# Mutating a nanobody against benzoate-CoA ligase

The target is a bacterial benzoate-CoA ligase, with this sequence: MTGDRAVRDADNYYWFQGRNDDIIISSGYTIGPFEVEDALTHHQAVKEVAVVASPDEIRGTVVKAFIVLKDGFTASNELVRELQTFTKDRTAPYKYPRRIEFVATLPKTDSGKIRRVELRNQEFERKNK

The starting nanobody, numbered sequentially along its chain, is: QVQLQESGGGLVQPGGSLRLSCAASGSVSSIDMMGWYRQPPGKQREWVATILIKGGPQYADSVKGRFAISRDNAKNTVYLQMNDLKPEDTAVYYCNADDFGEDSWGQGTQVTVSS

The two are predicted to dock like this:
């Protein structure tokens, strides 16, 4: 009993303490954002993607994708649905990004690594306002 | 648009059983996942169980081994069999269907577990 609770507490500890901020827990499912990112990068419209947790009143958090589109593609609700279906088909029905935001650029470190913690923190600040 | 109708709630003694039903109607062809959530008195809505149209169920730890979710695809209906009910299971139970980021919810059915 204690071991099972400790493992769950450790997962929640990482999430609450930010030591493993990439893990998304949605309706009891643990979702690795890189699997979702990898799926989305296979779509012809996607130049860059970052996947983070987004606060949700009912589910706790949901999967959100920030997407930079390739030239020649235009943001639309139809494209959102297409990306969601594409991701669902390649992963699982609970892993698709419930929220998609198209952006011009993604924040990066000096070495070019996407700053996912910054995006998640901005998302939590926006949703809590 | 998907409409959900729950039924089967009621008053039951601890250790008892109830079976909830949720019938989906309307634009049901896009539903890949349905589930149950509950809102205990004075608390936030919490996840209980989910079932995939092409896959197995998932359960919250607090109900695992006592509750069973199932789906009748021909009837577009999801069931929640609740066994060995405890006072902490008292809540309004809501059915959910996932429709590409726009969840459909029923109006809820009250389950009360009290001696």
């Amino acid at each position: 009993m204690t071991g099972d609770r400790a493992v769950r507490d450790a997962d929640n500890y990482y999430w609450f303490q930010g030591r493993n901020d990439d893990i998304i827990i949605s309706s009891g499912y643990t979702i690795g954002p890189f699997e979702v990112e990898d799926a989305l990068t296979h779509h012809q419209a996607v130049k860059e993607v970052a996947v983070v947790a987004s606060p949700d009143e009912i589910r706790g958090t949901v999967v959100k994708a920030f997407i930079v589109l390739k030239d020649g593609f235009t943001a639309s609700n139809e494209l959102v649905r297409e990306l969601q279906t594409f991701t669902k088909d390649r992963t699982a029905p609970y892993k698709y990004p419930r929220r998609i935001e198209f952006v011009a650029t993604l924040p990066k470190t000096d070495s070019g690594k996407i700053r996912r913690v910054e995006l998640r923190n901005q998302e939590f600040e926006r949703k809590n306002k | 648009q998907v409409q959900l109708q729950e039924s089967g709630g009621g008053l039951v003694q601890p250790g008892g059983s109830l079976r909830l039903s949720c019938a989906a109607s309307g634009s049901v062809s896009s539903i890949d996942m349905m589930g149950w959530y509950r809102q205990p008195p004075g608390k936030q809505r919490e996840w209980v169980a989910t079932i995939l149209i092409k896959g197995g169920p998932q359960y919250a730890d607090s109900v695992k081994g006592r509750f069973a979710i199932s789906r009748d695809n021909a009837k577009n209906t999801v069931y929640l069999q609740m066994n060995d009910l405890k006072p902490e299971d008292t809540a309004v139970y809501y059915c959910n269907a996932d429709d590409f980021g726009e969840d459909s919810w029923g109006q809820g059915t009250q389950v009360t577990v009290s001696s």

However plausible they look, all structures and binding effects here are computed, not measured.

## G101->K

Binder G101, in CDR3, hydrogen-bonds through its backbone to target Y96. What happens when it gains a long, positive side chain?

The mutant ranks about level with its parent, the best design so far, which stays in place. K101 only grazes target R81 and the bond to Y96 disappears. New contacts with target G28 and Y29 may offset the losses.

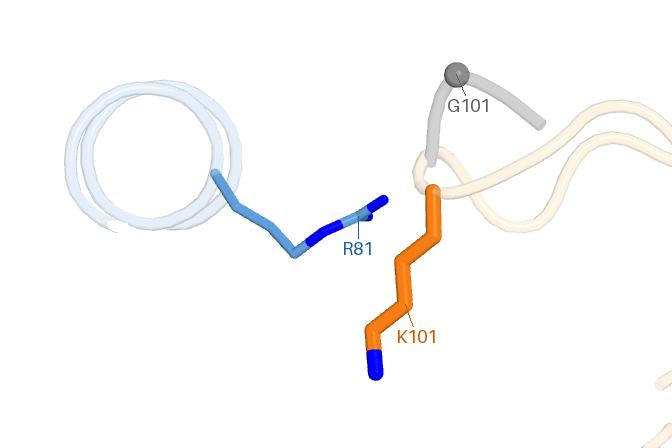
G101->K near target R81, with the old binder laid onto the new pose; in the close-ups, old side chains are gray, new ones orange and target residues blue. Only one of the repeated predictions is pictured each time, with dashes for its possible hydrogen bonds; the text follows the consensus of the predictions, so the two can differ.

## D98->F

In CDR3, binder D98 forms a salt bridge with target R98 and both packs against and hydrogen-bonds to target Y96. Can an aromatic ring do this job?

The modelled interaction gets far weaker, and the parent is kept. No reliable pose emerges. Phenylalanine cannot pair with arginine as a carboxylate does, and its bulk may also crowd the site.

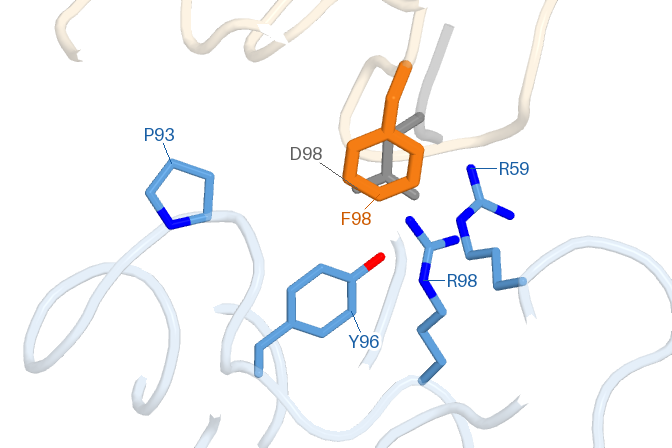
D98->F with target R59, P93, Y96 and R98.

## M33->L, G101->Y and D103->W

Binder M33, in CDR1, rests on target Y94. In CDR3, G101 bonds to target Y96, and D103 forms salt bridges with target R59 and R98. How does a more hydrophobic set fare?

It underperforms badly in silico and is dropped. The model cannot place this mutant with confidence. Adding large rings while removing a charge could disrupt CDR3, but the three mutations cannot be judged separately.

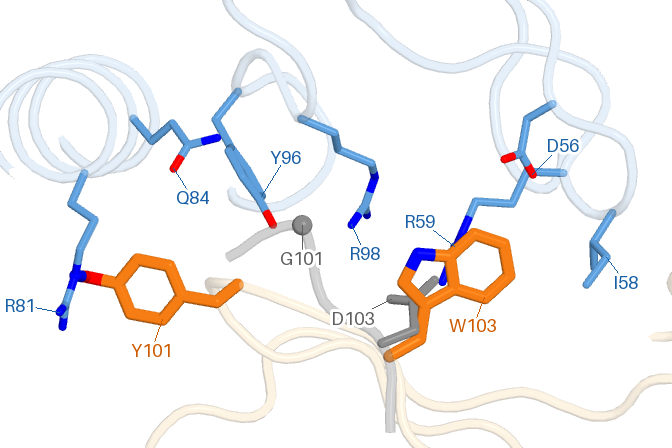
D103->W and G101->Y with target D56, I58, R59, R81, Q84, Y96 and R98.

## N96->S

Binder N96, in CDR3, hydrogen-bonds to target R59. Does a shorter polar side chain make a difference?

The ranking hardly moves, so N96 stays. S96 has no lasting contact with the target, which suggests that this hydrogen bond contributes little.

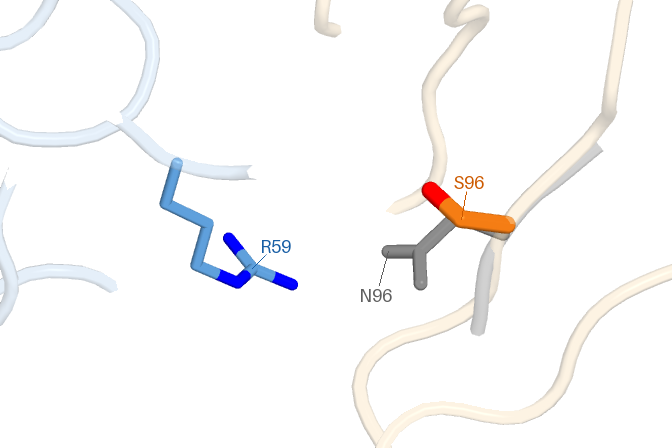
N96->S beside target R59.

## D98->Y

Binder D98 pairs with target R98 and contacts target Y96. What if it becomes a ring that carries a hydroxyl?

This mutant is far inferior by the score and is discarded. As with phenylalanine, no trustworthy pose appears. Together, the two results suggest that the site needs negative charge, small size or both.

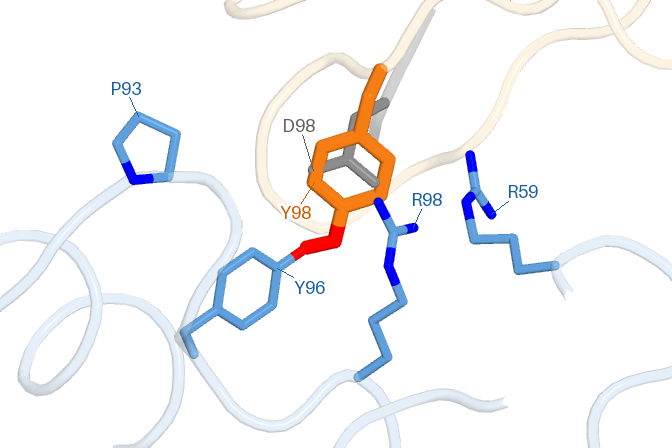
D98->Y with target R59, P93, Y96 and R98.

## T50->S

Binder T50, in CDR2, packs against target Y29. What does removing its methyl group do?

The modelled interaction gets stronger, and this mutant becomes the parent. S50 hydrogen-bonds to the backbone of target S27. Binder L52 and G56 gain backbone hydrogen bonds to target Y29, and binder M33 now packs on it. The smaller residue probably lets CDR2 settle against this strand, outweighing the loss of the bond from binder D98 to target Y96 and the bridge from binder D103 to target R98.

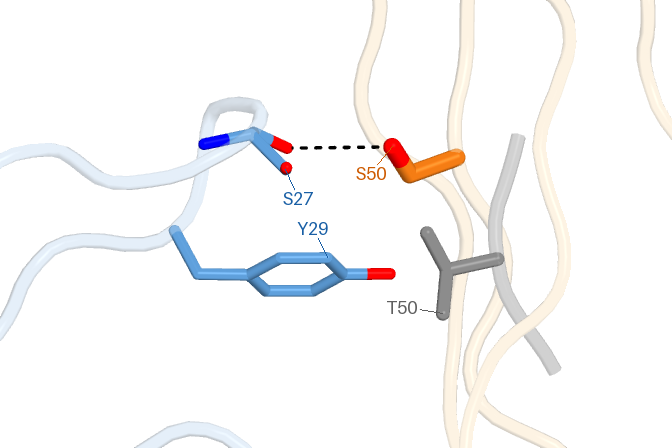
T50->S with target S27 and Y29.

## G101->Q

Binder G101 still makes its backbone bond to target Y96. How does a neutral, polar side chain perform here?

The mutant ranks worse, so glycine remains. Q101 merely brushes target R81, the Y96 bond is gone, and neighbouring binder F100 loses its hold on R81. Lysine gave up the Y96 bond without a net cost in the earlier parent, so the disturbance of F100 may be what matters.

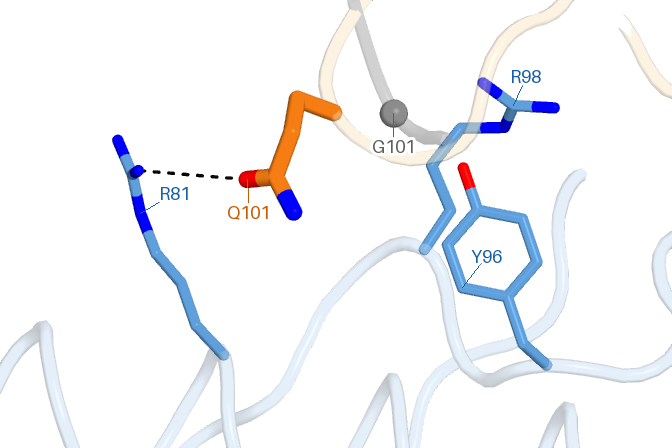
G101->Q with target R81, Y96 and R98.

## S50->N, L52->W and F100->W

In CDR2, binder S50 bonds to the backbone of target S27, while L52 makes a backbone bond to target Y29 and packs on Y29 and Y94. In CDR3, binder F100 lies against target R81, Q84, T85, K88 and Y96, with a backbone bond to R81. What comes of enlarging all three?

The combination underperforms in silico and is set aside. The pose shifts: N50 has no steady contact, W52 moves to target K88 and P93, and W100 packs only on target R81. The added bulk probably unseats the binder, though no single mutation can be blamed.

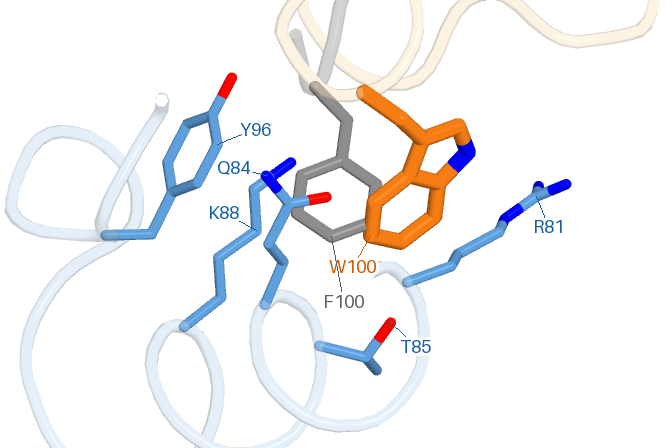
F100->W with target R81, Q84, T85, K88 and Y96.

## V28->S, Q58->E and D103->N

Binder V28, in CDR1, makes no steady target contact. Binder Q58, in CDR2, packs on target G28 and Y29, and binder D103 forms a salt bridge with target R59. How do these changes in polarity and charge play out?

The mutant outperforms the parent in silico, and all three mutations carry forward. Binder S28 remains out of contact, and E58 packs much as glutamine did. N103 hydrogen-bonds to target R59 and packs on target I58, while binder S50 gains a backbone bond to target Y29. A neutral amide may suit a spot between an arginine and a hydrophobic residue, but its share of the gain is unknown.

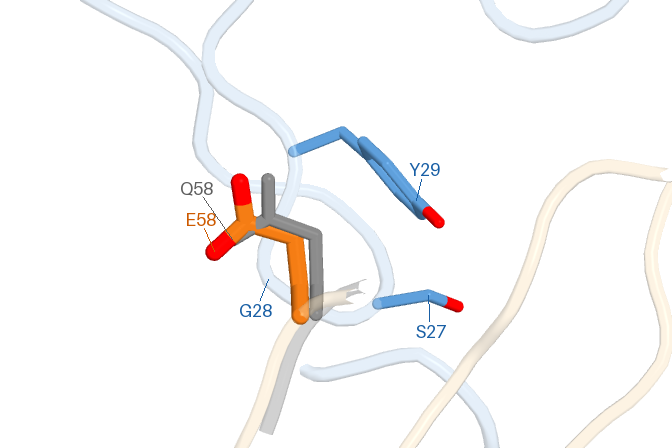
Q58->E with target S27, G28 and Y29.

## N103->E

Binder N103 touches target I58 and hydrogen-bonds to target R59. What is the effect of a longer, acidic side chain?

The mutant ranks far worse and yields no dependable pose, so N103 is retained. Because aspartate was accommodated earlier, glutamate's extra length is a likelier problem than charge alone.

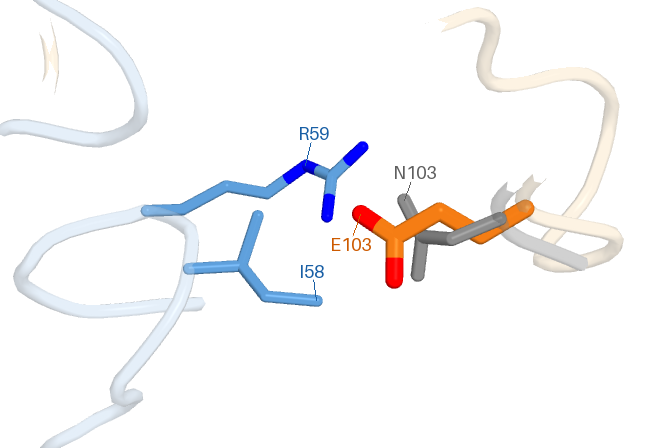
N103->E with target I58 and R59, the mutant laid onto the parent's pose.

## M34->F, G101->P and N103->E

Binder M34, in CDR1, has no steady target contact, G101 bonds to target Y96, and N103 contacts target I58 and R59. How does glutamate behave alongside an added ring and a stiffer CDR3?

The modelled interaction gets weaker, and the parent stands. F34 stays out of contact, P101 packs on target R81, and E103 forms a salt bridge with target R59. Glutamate can therefore fit in this setting, but the Y96 bond is lost, as are the backbone bond from binder F100 to target R81 and the bond from binder Y37 to the backbone of target I58. These losses may outweigh the bridge, though their cause is not isolated.

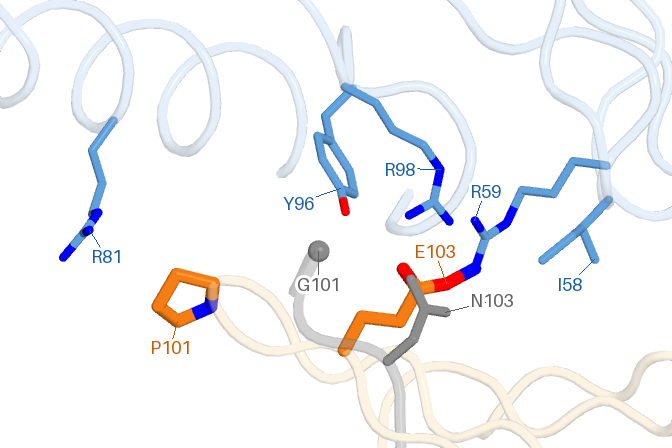
N103->E and G101->P with target I58, R59, R81, Y96 and R98.

## F100->I

Binder F100 packs against target Y96 and the helical residues R81, Q84, T85 and K88. Will a branched aliphatic side chain serve as well?

By the score the mutant is inferior, and F100 stays. I100 keeps most of the packing but loses target R81, and the backbone bonds from binder S50 and L52 to target Y29 vanish. A flat ring may seat the whole binder better.

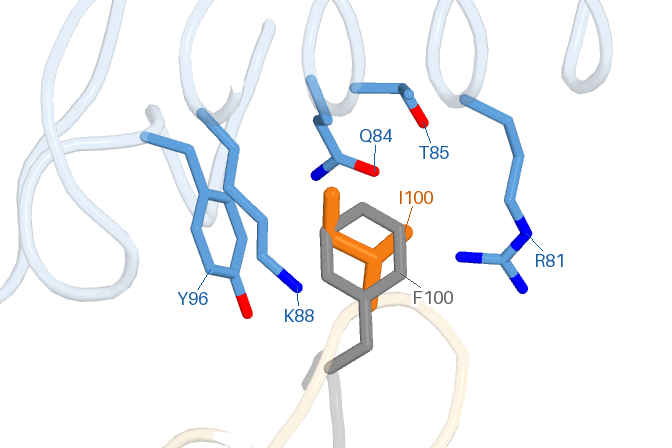
F100->I with target R81, Q84, T85, K88 and Y96.

## E102->D

Binder E102, in CDR3, makes no steady contact with the target. Does shortening it by one carbon matter?

The mutant ranks far worse and is not kept. D102 makes no steady contact either, so the contacts do not explain the result. An effect on loop shape is one possibility.

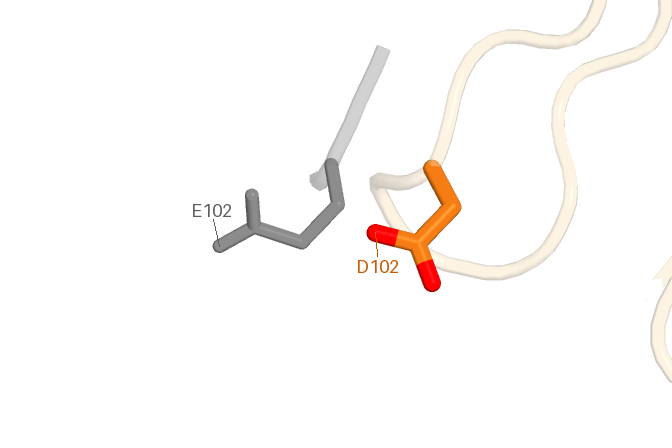
E102->D, with no target residue close enough to be drawn.

## E58->I

Binder E58 packs on target G28 and Y29. How does a purely hydrophobic residue do here?

It underperforms severely in silico, leaving the parent unchanged. No convincing pose is found. Glutamine and glutamate both fit, so this spot beside the target's backbone may need a polar group.

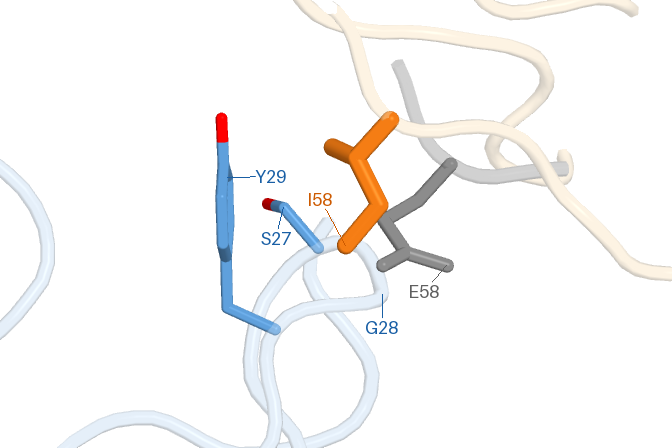
E58->I with target S27, G28 and Y29.

## L52->V

Binder L52 packs on target Y29 and Y94 and makes a backbone bond to Y29. What changes with a smaller hydrophobe?

The modelled interaction is essentially unchanged, and leucine is kept. V52 makes the same contacts, so leucine's extra carbon appears dispensable.

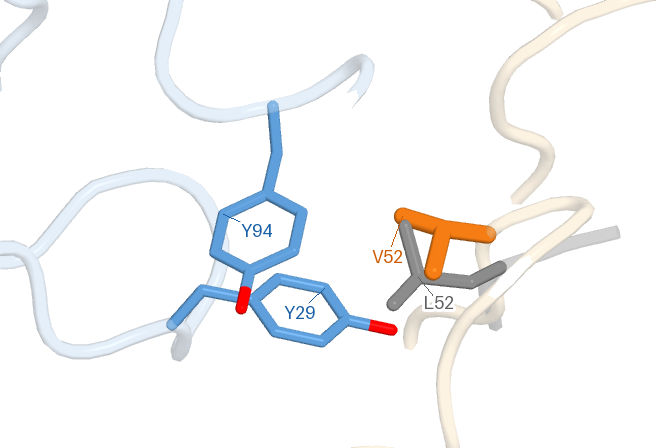
L52->V with target Y29 and Y94.

## E58->T

Binder E58 lies against target G28 and Y29. What happens with a short, branched side chain bearing a hydroxyl?

The mutant is superior by the score and becomes the parent. T58 keeps the packing and adds a hydrogen bond to the backbone of target S27, while binder S50 gives up its contacts with target S27 and Y29. Threonine is branched like isoleucine, so its hydroxyl and smaller size probably explain their different outcomes.

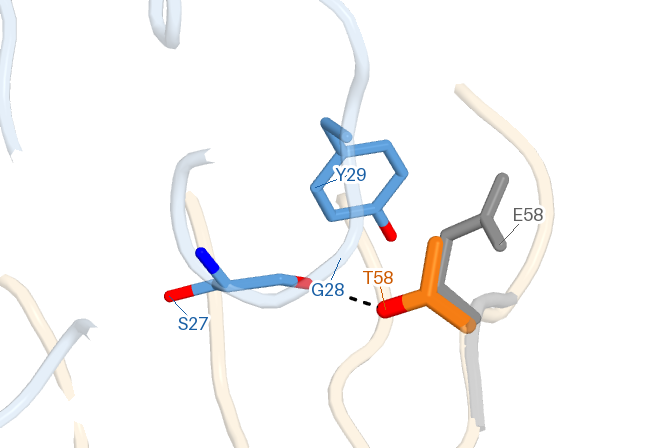
E58->T with target S27, G28 and Y29.

## F100->I alongside T58

Binder F100 still lies against target R81, Q84, T85, K88 and Y96, with its backbone bonded to R81. How does isoleucine fare in this parent?

The modelled interaction gets much weaker, so phenylalanine remains. I100 touches the same residues but lacks the backbone bond. The bonds from binder Y37, L52 and G101 to target I58, Y29 and Y96, respectively, also disappear. Again, the ring seems to help position the rest of the interface.

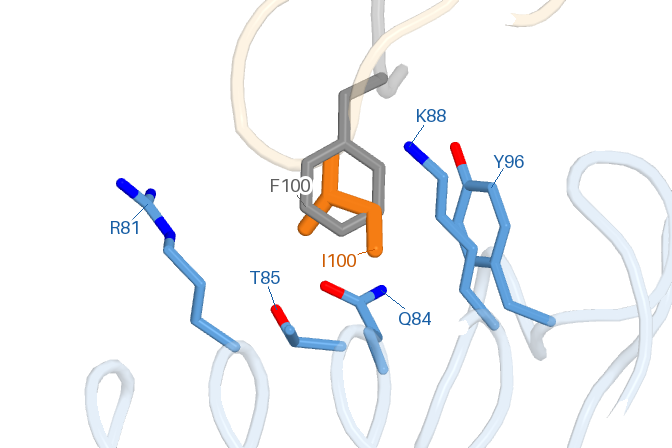
F100->I with target R81, Q84, T85, K88 and Y96.

## The best design and what the target wants

The best design carries V28->S, T50->S, Q58->T and D103->N. It ranks far better than the start, and its predicted interface is moderately confident. Its sequence is: QVQLQESGGGLVQPGGSLRLSCAASGSSSSIDMMGWYRQPPGKQREWVASILIKGGPTYADSVKGRFAISRDNAKNTVYLQMNDLKPEDTAVYYCNADDFGENSWGQGTQVTVSS

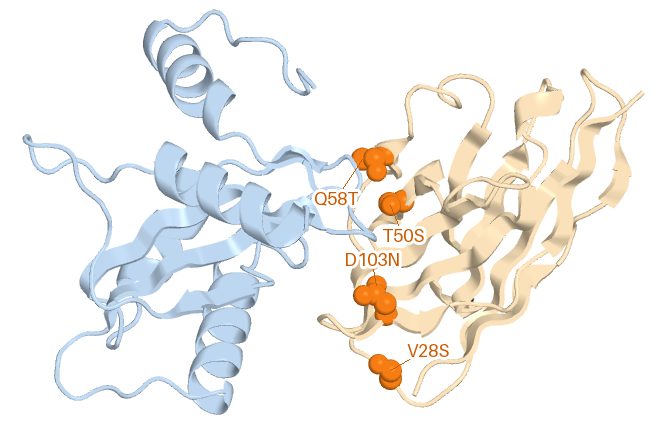
The whole final complex, with the target pale blue, the binder pale orange and the side chains that differ from the start as orange spheres.

Along target S27 to Y29, the predictions favor a close approach by CDR2: serine at binder position 50, threonine at 58, a modest hydrophobe at 52, and backbone bonds from binder L52 and G56. Binder M33 and framework W47 add packing.

Against the target's helix and Y96, they favor phenylalanine at binder position 100, with glycine as the safest neighbour at 101. Near target R59 and R98, they favor aspartate at binder position 98 and a short polar residue at 103. Binder D32 pairs with target K88, and framework Y37 and W105 pack on target I58, though these positions go untested.

The predictions argue against aromatic rings at binder position 98, isoleucine at 58 or 100, glutamate at 103, and several bulky substitutions at once. They also favor keeping binder E102, even though it makes no steady contact with the target.